# Nanobody mutations against a high-potential iron-sulfur protein

Target, a high-potential iron-sulfur protein from Comamonadaceae: MVDEKEPQAVTLSYVSDASRVDKTKFPAYAAGSRCSTCALYQGAPSDASGPCPLFQGKRVAASGWCSAWAKKA

Starting nanobody (VHH): QVQLVEYGGGSVQAGGYLRLSCVASGSIDDIVEEGWYRQAPGKERELVASIYIGDVTEYADSVKGRFTISRDNAKNTVYLQMNSLKPEDTAVYYCAARDMYTHEFNYWGQGTQVTVSS

Co-folded model of the target and the binder:
Amino acid sequence: MVDEKEPQAVTLSYVSDASRVDKTKFPAYAAGSRCSTCALYQGAPSDASGPCPLFQGKRVAASGWCSAWAKKA
Amino acid sequence: QVQLVEYGGGSVQAGGYLRLSCVASGSIDDIVEEGWYRQAPGKERELVASIYIGDVTEYADSVKGRFTISRDNAKNTVYLQMNSLKPEDTAVYYCAARDMYTHEFNYWGQGTQVTVSS
Repeated sequence: MVDEKEPQAVTLSYVSDASRVDKTKFPAYAAGSRCSTCALYQGAPSDASGPCPLFQGKRVAASGWCSAWAKKA
Repeated sequence: QVQLVEYGGGSVQAGGYLRLSCVASGSIDDIVEEGWYRQAPGKERELVASIYIGDVTEYADSVKGRFTISRDNAKNTVYLQMNSLKPEDTAVYYCAARDMYTHEFNYWGQGTQVTVSS
């Protein structure tokens, strides 16, 4: 599991629960923007966590978020 | 403010190759994704390839195995190596970038023409 304090997590402003996203810093954040809805997320939609390539395949929380979040094409 | 300038477009025969470059300048520290889009006459602009912070890449199915996106962080330059070119690759190619504050690509280059003749 990715630790919110590790260097890459700090760089990407990763939080394990999207409810903690700093909306002052990220005003374009919208409901539904979480790891489980991200184009890069490699877990199943019903999983509590899944692999993310931005963290070398370490697991991110499905309910988490980071500043590189990308909507699916 | 981020500025993007494309280089390397041109005309080639089918089966040929080209390498595009995109040089970024300005406030580039906030960029989380850079990519190449293309638009053929009468068609919608489509993503060709993108590269994320940390060098994670994605490709359109139509270019997988033929195109390679890469980044030189020292030069703030993103490359698109295009091999085995086909006439259907003919388009204007755009470099684009998005910052960490938006979900959409918000910086665009002027575009470079790629023409592949049979």

The site lay mostly in target loops. The binder's CDR2 faced a hydrophobic patch formed by target Leu40, Pro53, Leu54, Ala70 and the helical Leu12, while CDR1 touched target Ala68. CDR3 met the target backbone around Trp69 and extended to the loop carrying Lys25 and Phe26.

All structures and outcomes here are computed predictions, and real binding may differ. Residues are numbered sequentially along each chain, without an antibody numbering scheme.

## 1. V56L

V56L ranked lower than the starting design, which remained the incumbent. In CDR2, Val56 had rested against target Pro53 and Leu54, whereas the variant could not be placed reliably. Leucine is also hydrophobic but longer, so its shape may have suited this spot less well.

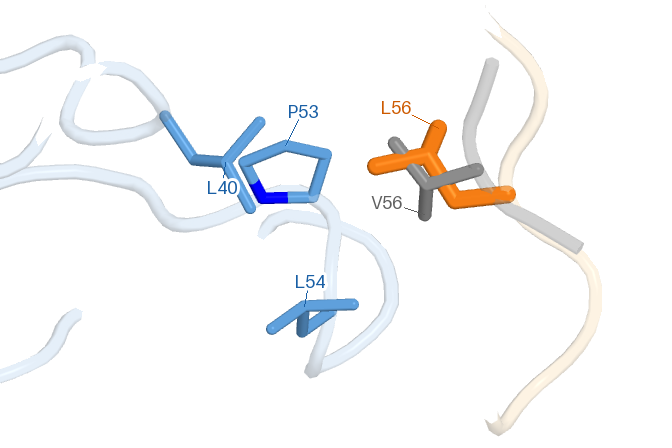
V56L beside target Leu40, Pro53 and Leu54, with the old side chain gray, the new one orange and target residues blue. These views use one predicted model apiece and draw its polar contacts as dashes; the text follows the consensus of the predictions, so the two can differ.

## 2. Y101K/T102S

Y101K/T102S was a far poorer predicted binder. In CDR3, Tyr101 had lain against target Lys25 and Phe26, while Thr102 grazed target Ala28. No dependable pose emerged, perhaps because an aromatic ring gave way to a positive charge beside a target lysine, though neither mutation was tested alone.

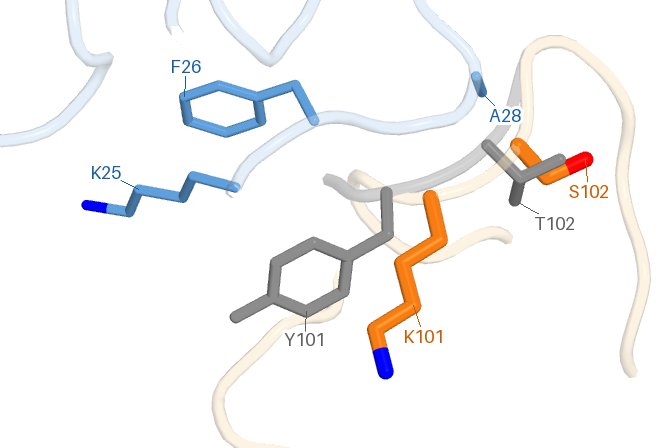
Y101K/T102S with target Lys25, Phe26 and Ala28.

## 3. M100F/E104R

With M100F/E104R, the modelled interface deteriorated sharply. In CDR3, Met100 had brushed target Phe26 and Ser67, and Glu104 had formed a salt bridge with target Lys71. The charge reversal, the rigid new ring or both could explain the variant's uncertain placement.

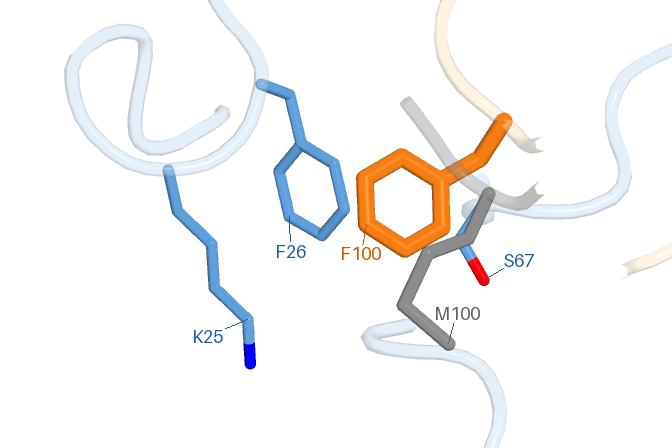
M100F near target Lys25, Phe26 and Ser67.

## 4. I53V

I53V ranked about level with the incumbent and was not kept. Ile53 in CDR2 had packed against target Leu12, while the shorter valine only skimmed target Leu12, Leu54 and Ala68. The closer packing apparently contributed little at this stage.

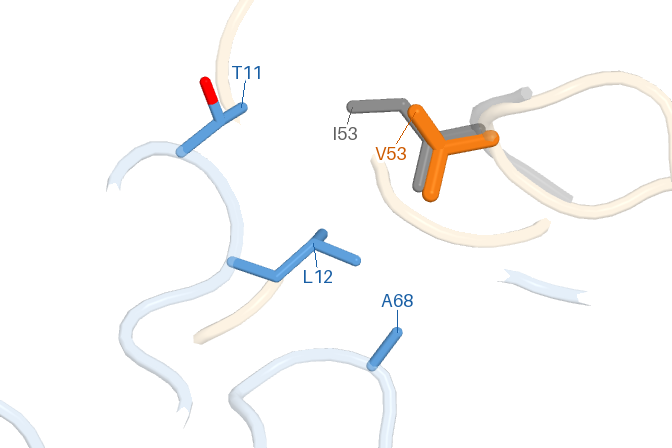
I53V with target Thr11, Leu12 and Ala68.

## 5. Y52R/R98I

Y52R/R98I ranked far lower. Tyr52 in CDR2 had covered target Leu40 and Ala70, and Arg98 in CDR3 had hydrogen-bonded to the backbone of target Ala68 and Trp69. The pair brought charge to a hydrophobic patch and removed hydrogen-bond donors, and either might explain the lack of a convincing pose.

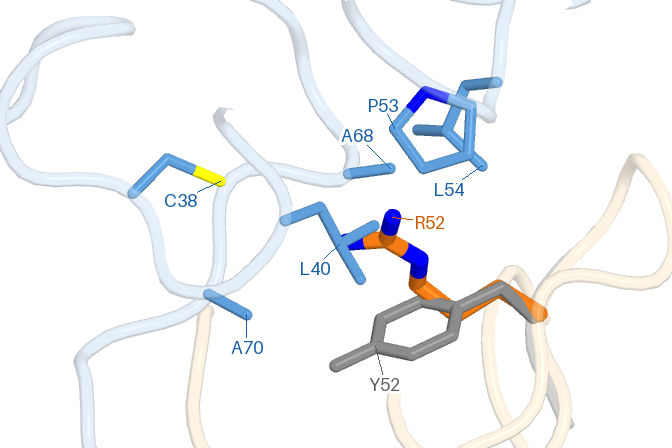
Y52R laid onto the earlier design's pose, near target Leu40, Leu54 and Ala70.

## 6. V56L/R98K

The modelled interface deteriorated greatly with V56L/R98K. Placement became unreliable, leaving no clear replacement for Val56's packing or Arg98's backbone bonds. The drop exceeded that of V56L alone, suggesting that lysine's charge could not substitute for arginine's broad, hydrogen-bonding guanidinium group.

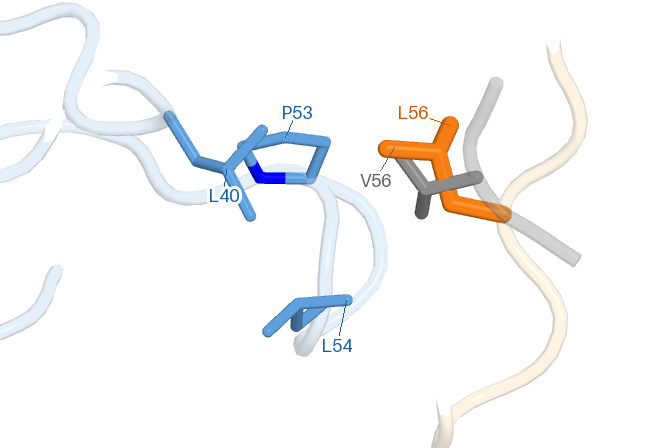
V56L facing target Leu40, Pro53 and Leu54.

## 7. M100F/H103W

M100F/H103W made a much poorer predicted binder. His103 in CDR3 had hydrogen-bonded to the backbone of target Ala28 and leaned on target Trp69, while Met100 made only light contact. Two bulkier aromatics may have crowded the loop, but there was no trustworthy pose to confirm this.

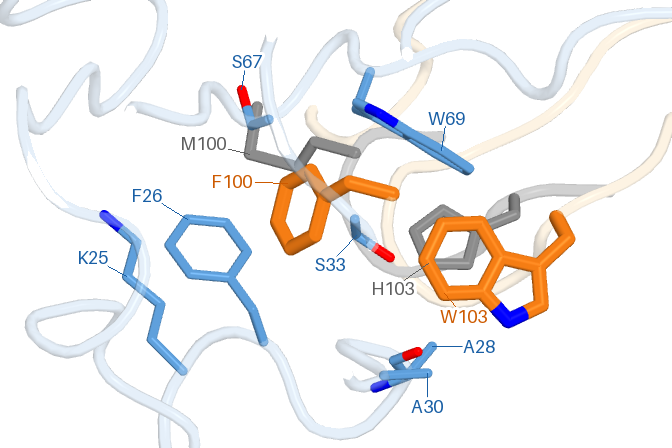
M100F/H103W among target Phe26, Ala28, Ser67 and Trp69.

## 8. Y52F/E58T

Y52F/E58T improved the modelled interface and became the incumbent. Phe52 kept the tyrosine's contacts with target Leu40 and Ala70 and added target Leu54. Further along CDR2, Thr58 only grazed target Leu40, where glutamate had packed. Shedding a hydroxyl and a charge plausibly suited this hydrophobic patch, although the two effects were not separated.

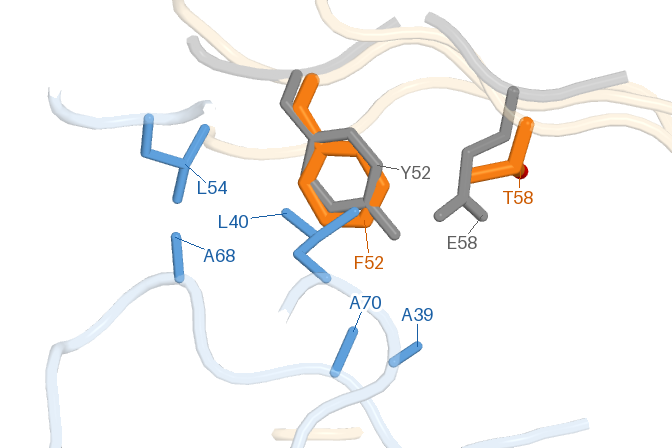
Y52F/E58T with target Leu40, Leu54 and Ala70.

## 9. V32L/R98L

V32L/R98L ranked far below the new incumbent. Val32 in CDR1 had sat against target Ala68, whose backbone also bonded to the binder's Arg98. The variant found no reliable pose, possibly because Leu32 needed more room or because the Leu98 side chain could not donate hydrogen bonds.

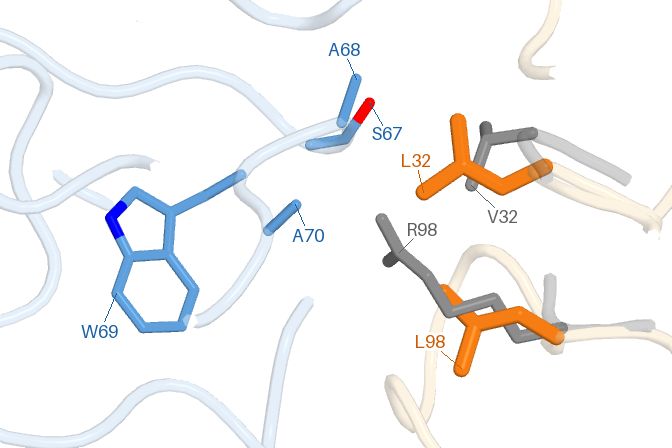
V32L/R98L beside target Ser67, Ala68, Trp69 and Ala70.

## 10. F52Y/T58Y

F52Y/T58Y was a much poorer predicted binder. The restored Tyr52 touched target Leu40 and Leu54 but lost Ala70, and Tyr58 made no lasting target contact. Tyr52 had reached Ala70 in the starting design, so its hydroxyl alone seems an incomplete explanation.

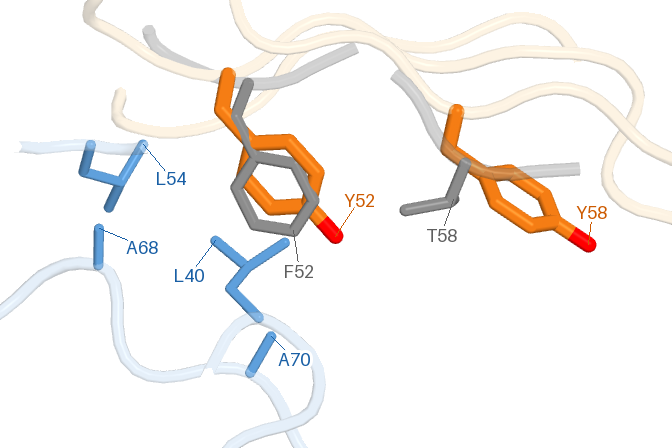
F52Y/T58Y near target Leu40, Leu54 and Ala70.

## 11. G54F

With G54F, the modelled interface improved greatly, and the mutation was carried forward. Gly54 in CDR2 had made no persistent contact, but phenylalanine reached Gln8 and Leu12 in a target helix, as well as the target's own Leu54. Binder Val56 also gained target Leu40. The ring probably covered hydrophobic surface that glycine had left exposed.

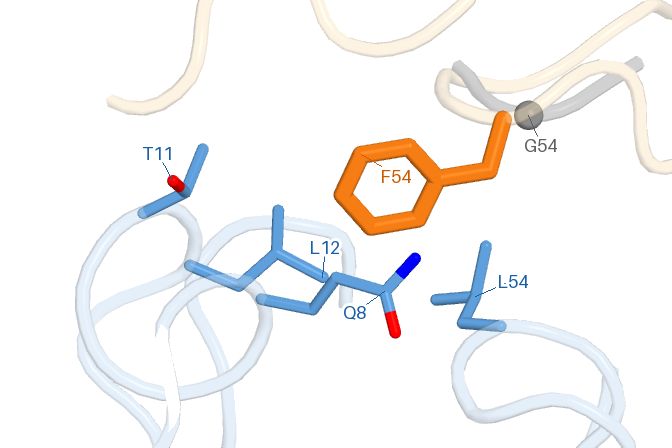
G54F with target Gln8, Thr11, Leu12 and Leu54.

## 12. I53M/V56L

I53M/V56L ranked lower. Met53 added target Thr11 to the existing Leu12 contact, Leu56 kept all of valine's partners, and binder Phe52 picked up target Leu54. These contacts did not explain the decline, though it echoed V56L alone.

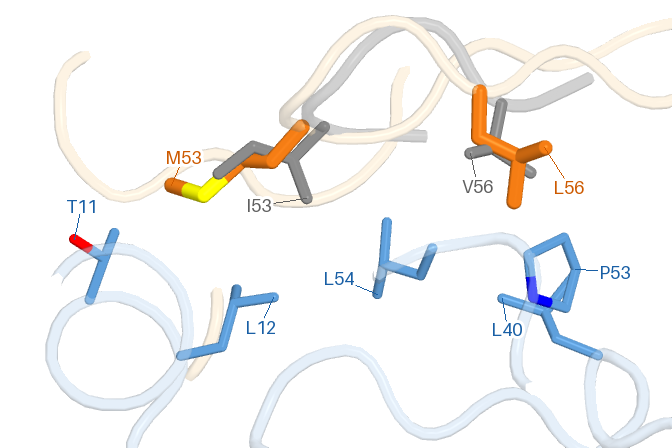
I53M/V56L beside target Thr11, Leu12, Leu40, Pro53 and Leu54.

## 13. V56M/M100F

V56M/M100F caused the modelled interface to deteriorate severely. Met56 retained valine's partners, and Phe100 packed against target Leu12 and Ser67 in place of methionine's glancing contacts. However, binder Phe52 traded target Ala70 for Leu54, and binder Phe54 lost target Leu54. The larger side chains may have displaced these rings.

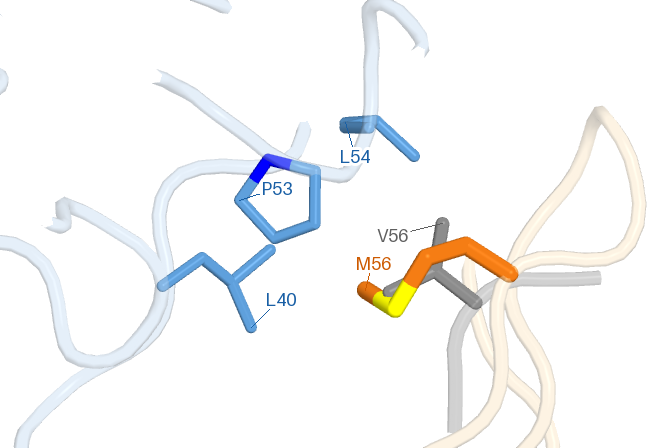
V56M with target Leu40, Pro53 and Leu54.

## 14. F54I

F54I ranked far lower. Isoleucine held on to target Leu54, now also touched by binder Phe52, but missed target Gln8 and Leu12. Hydrophobicity was apparently insufficient without the ring's reach to the helix.

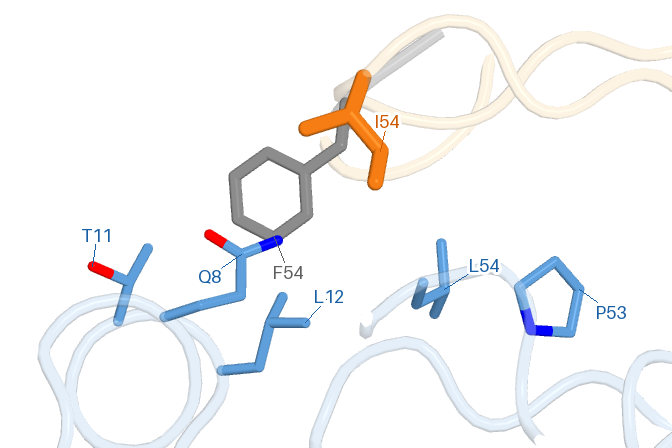
F54I near target Gln8, Leu12 and Leu54.

## 15. F52Y/R98H

F52Y/R98H gave a far poorer predicted binder. Tyr52 preserved packing with target Leu40 and Ala70, but His98 merely brushed target Trp69, and binder Val56 lost target Leu40. Histidine was probably too short to make arginine's backbone bonds, though the added hydroxyl may also have mattered.

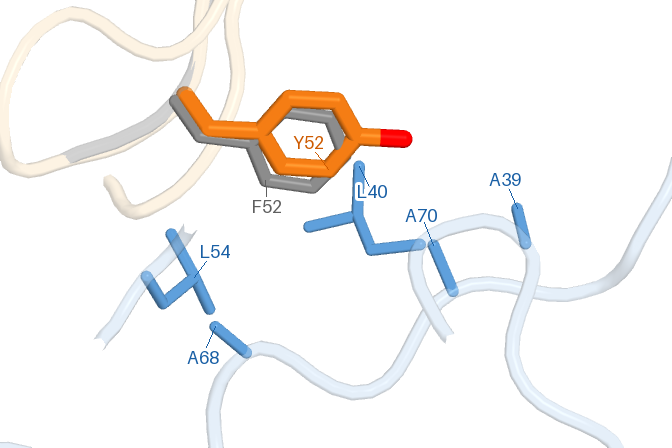
F52Y beside target Leu40, Leu54 and Ala70.

## 16. F54M

The modelled interface deteriorated steeply with F54M. Methionine settled against target Gln56, abandoning Gln8, Leu12 and Leu54. A flexible chain seemed unable to replace the flat ring across that surface.

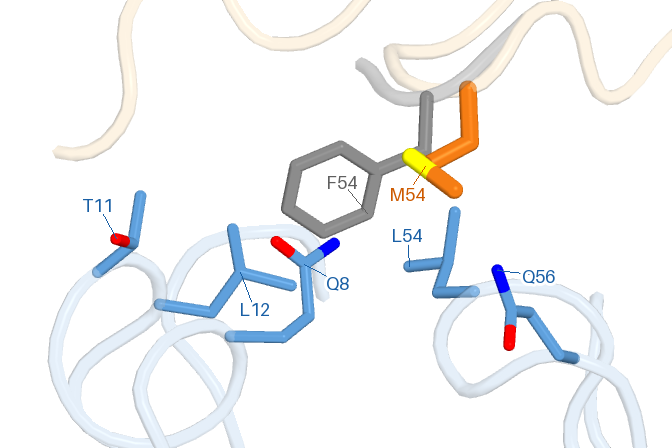
F54M with target Gln8, Leu12, Leu54 and Gln56.

## 17. V56I/R98S

V56I/R98S ranked far below the incumbent. Ile56 kept only target Pro53, and the short Ser98 made no stable contact where arginine had bonded. Binder Phe54 lost target Leu12, and Tyr101 lost target Lys25. New packing by binder Ile53 and Met100 evidently did not compensate.

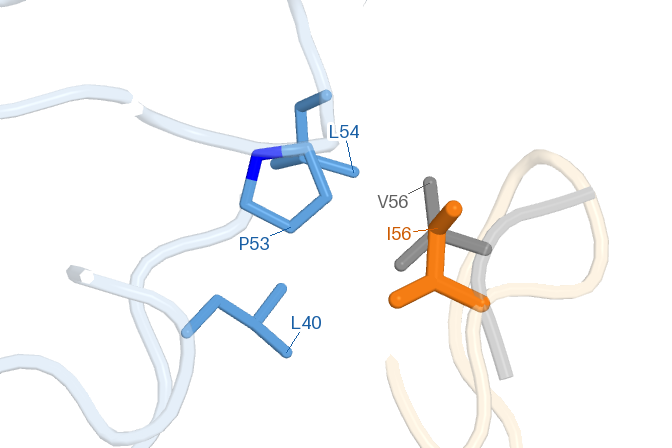
V56I near target Leu40, Pro53 and Leu54.

## 18. F52H/F54V

F52H/F54V was a much poorer predicted binder. The two phenylalanines had spanned the target from Leu40 and Ala70 to Gln8 and Leu12. A more polar histidine and a small valine likely covered this surface poorly, and the variant's placement was uncertain.

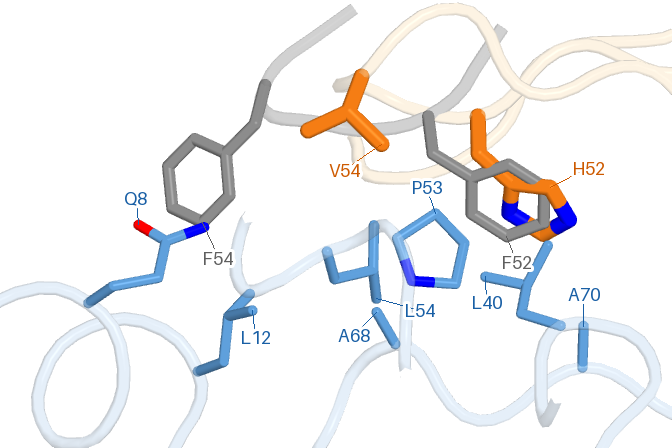
F52H/F54V among target Gln8, Leu12, Leu40, Leu54 and Ala70.

## 19. E33R/H103E

E33R/H103E ranked higher and became the incumbent. Binder Arg33 in CDR1 only grazed target Ala70, as glutamate had. His103 had by now retained just its packing against target Trp69; Glu103 kept this and added hydrogen bonds to target Ser33 and Trp65. Binder Arg98 shifted a backbone bond from target Ala68 to Ser67 while packing against Ala68, and contact with target Leu54 passed from binder Phe54 to Phe52. A carboxylate accepting bonds from serine and tryptophan is a plausible source of the gain, but the charge reversal in CDR1 may have contributed.

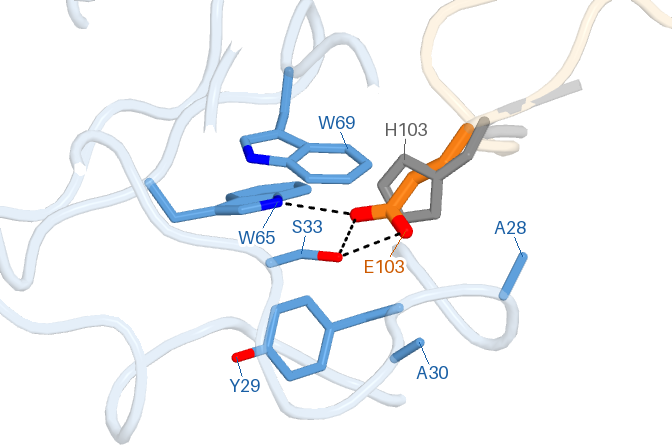
H103E with target Ala28, Ser33, Trp65 and Trp69.

## The resulting design

Variant 19 was the best overall. It carried E33R/Y52F/G54F/E58T/H103E and ranked far higher than the start, with a confidently predicted interface.

Final nanobody: QVQLVEYGGGSVQAGGYLRLSCVASGSIDDIVREGWYRQAPGKERELVASIFIFDVTTYADSVKGRFTISRDNAKNTVYLQMNSLKPEDTAVYYCAARDMYTEEFNYWGQGTQVTVSS

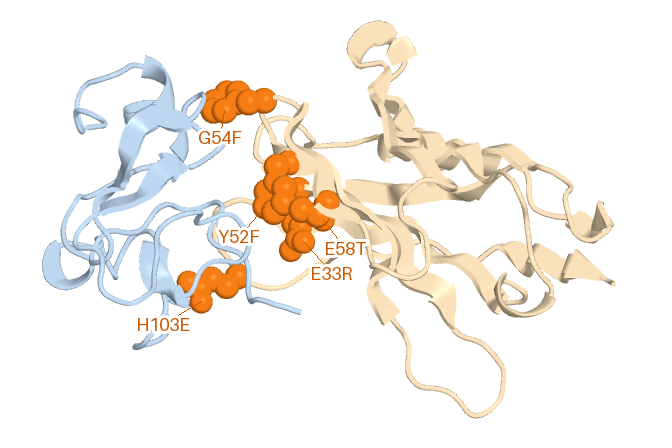
The final complex, with the target pale blue, the binder pale orange and side chains that differ from the start as orange spheres.

## What the target wants from a binder

The predictions favored a hydrophobic CDR2. The clearest preference was for binder Phe54, reaching target Gln8 and Leu12. Beside it, Phe52 and a compact Val56 covered the patch around target Leu40 and Leu54, while binder position 53 tolerated isoleucine or valine. In CDR1, Val32 remained against target Ala68.

In CDR3, the favored combination was Arg98 donating hydrogen bonds to the target backbone, an aromatic Tyr101 against target Lys25 and Phe26, and Glu103 bonding to target Ser33 and Trp65. These preferences came from paired mutations and are less certain individually.

The predictions argued against isoleucine or methionine at binder position 54 and against enlarging Val56. Every variant that replaced Arg98 or introduced Phe100 also ranked far lower, although each carried a second mutation.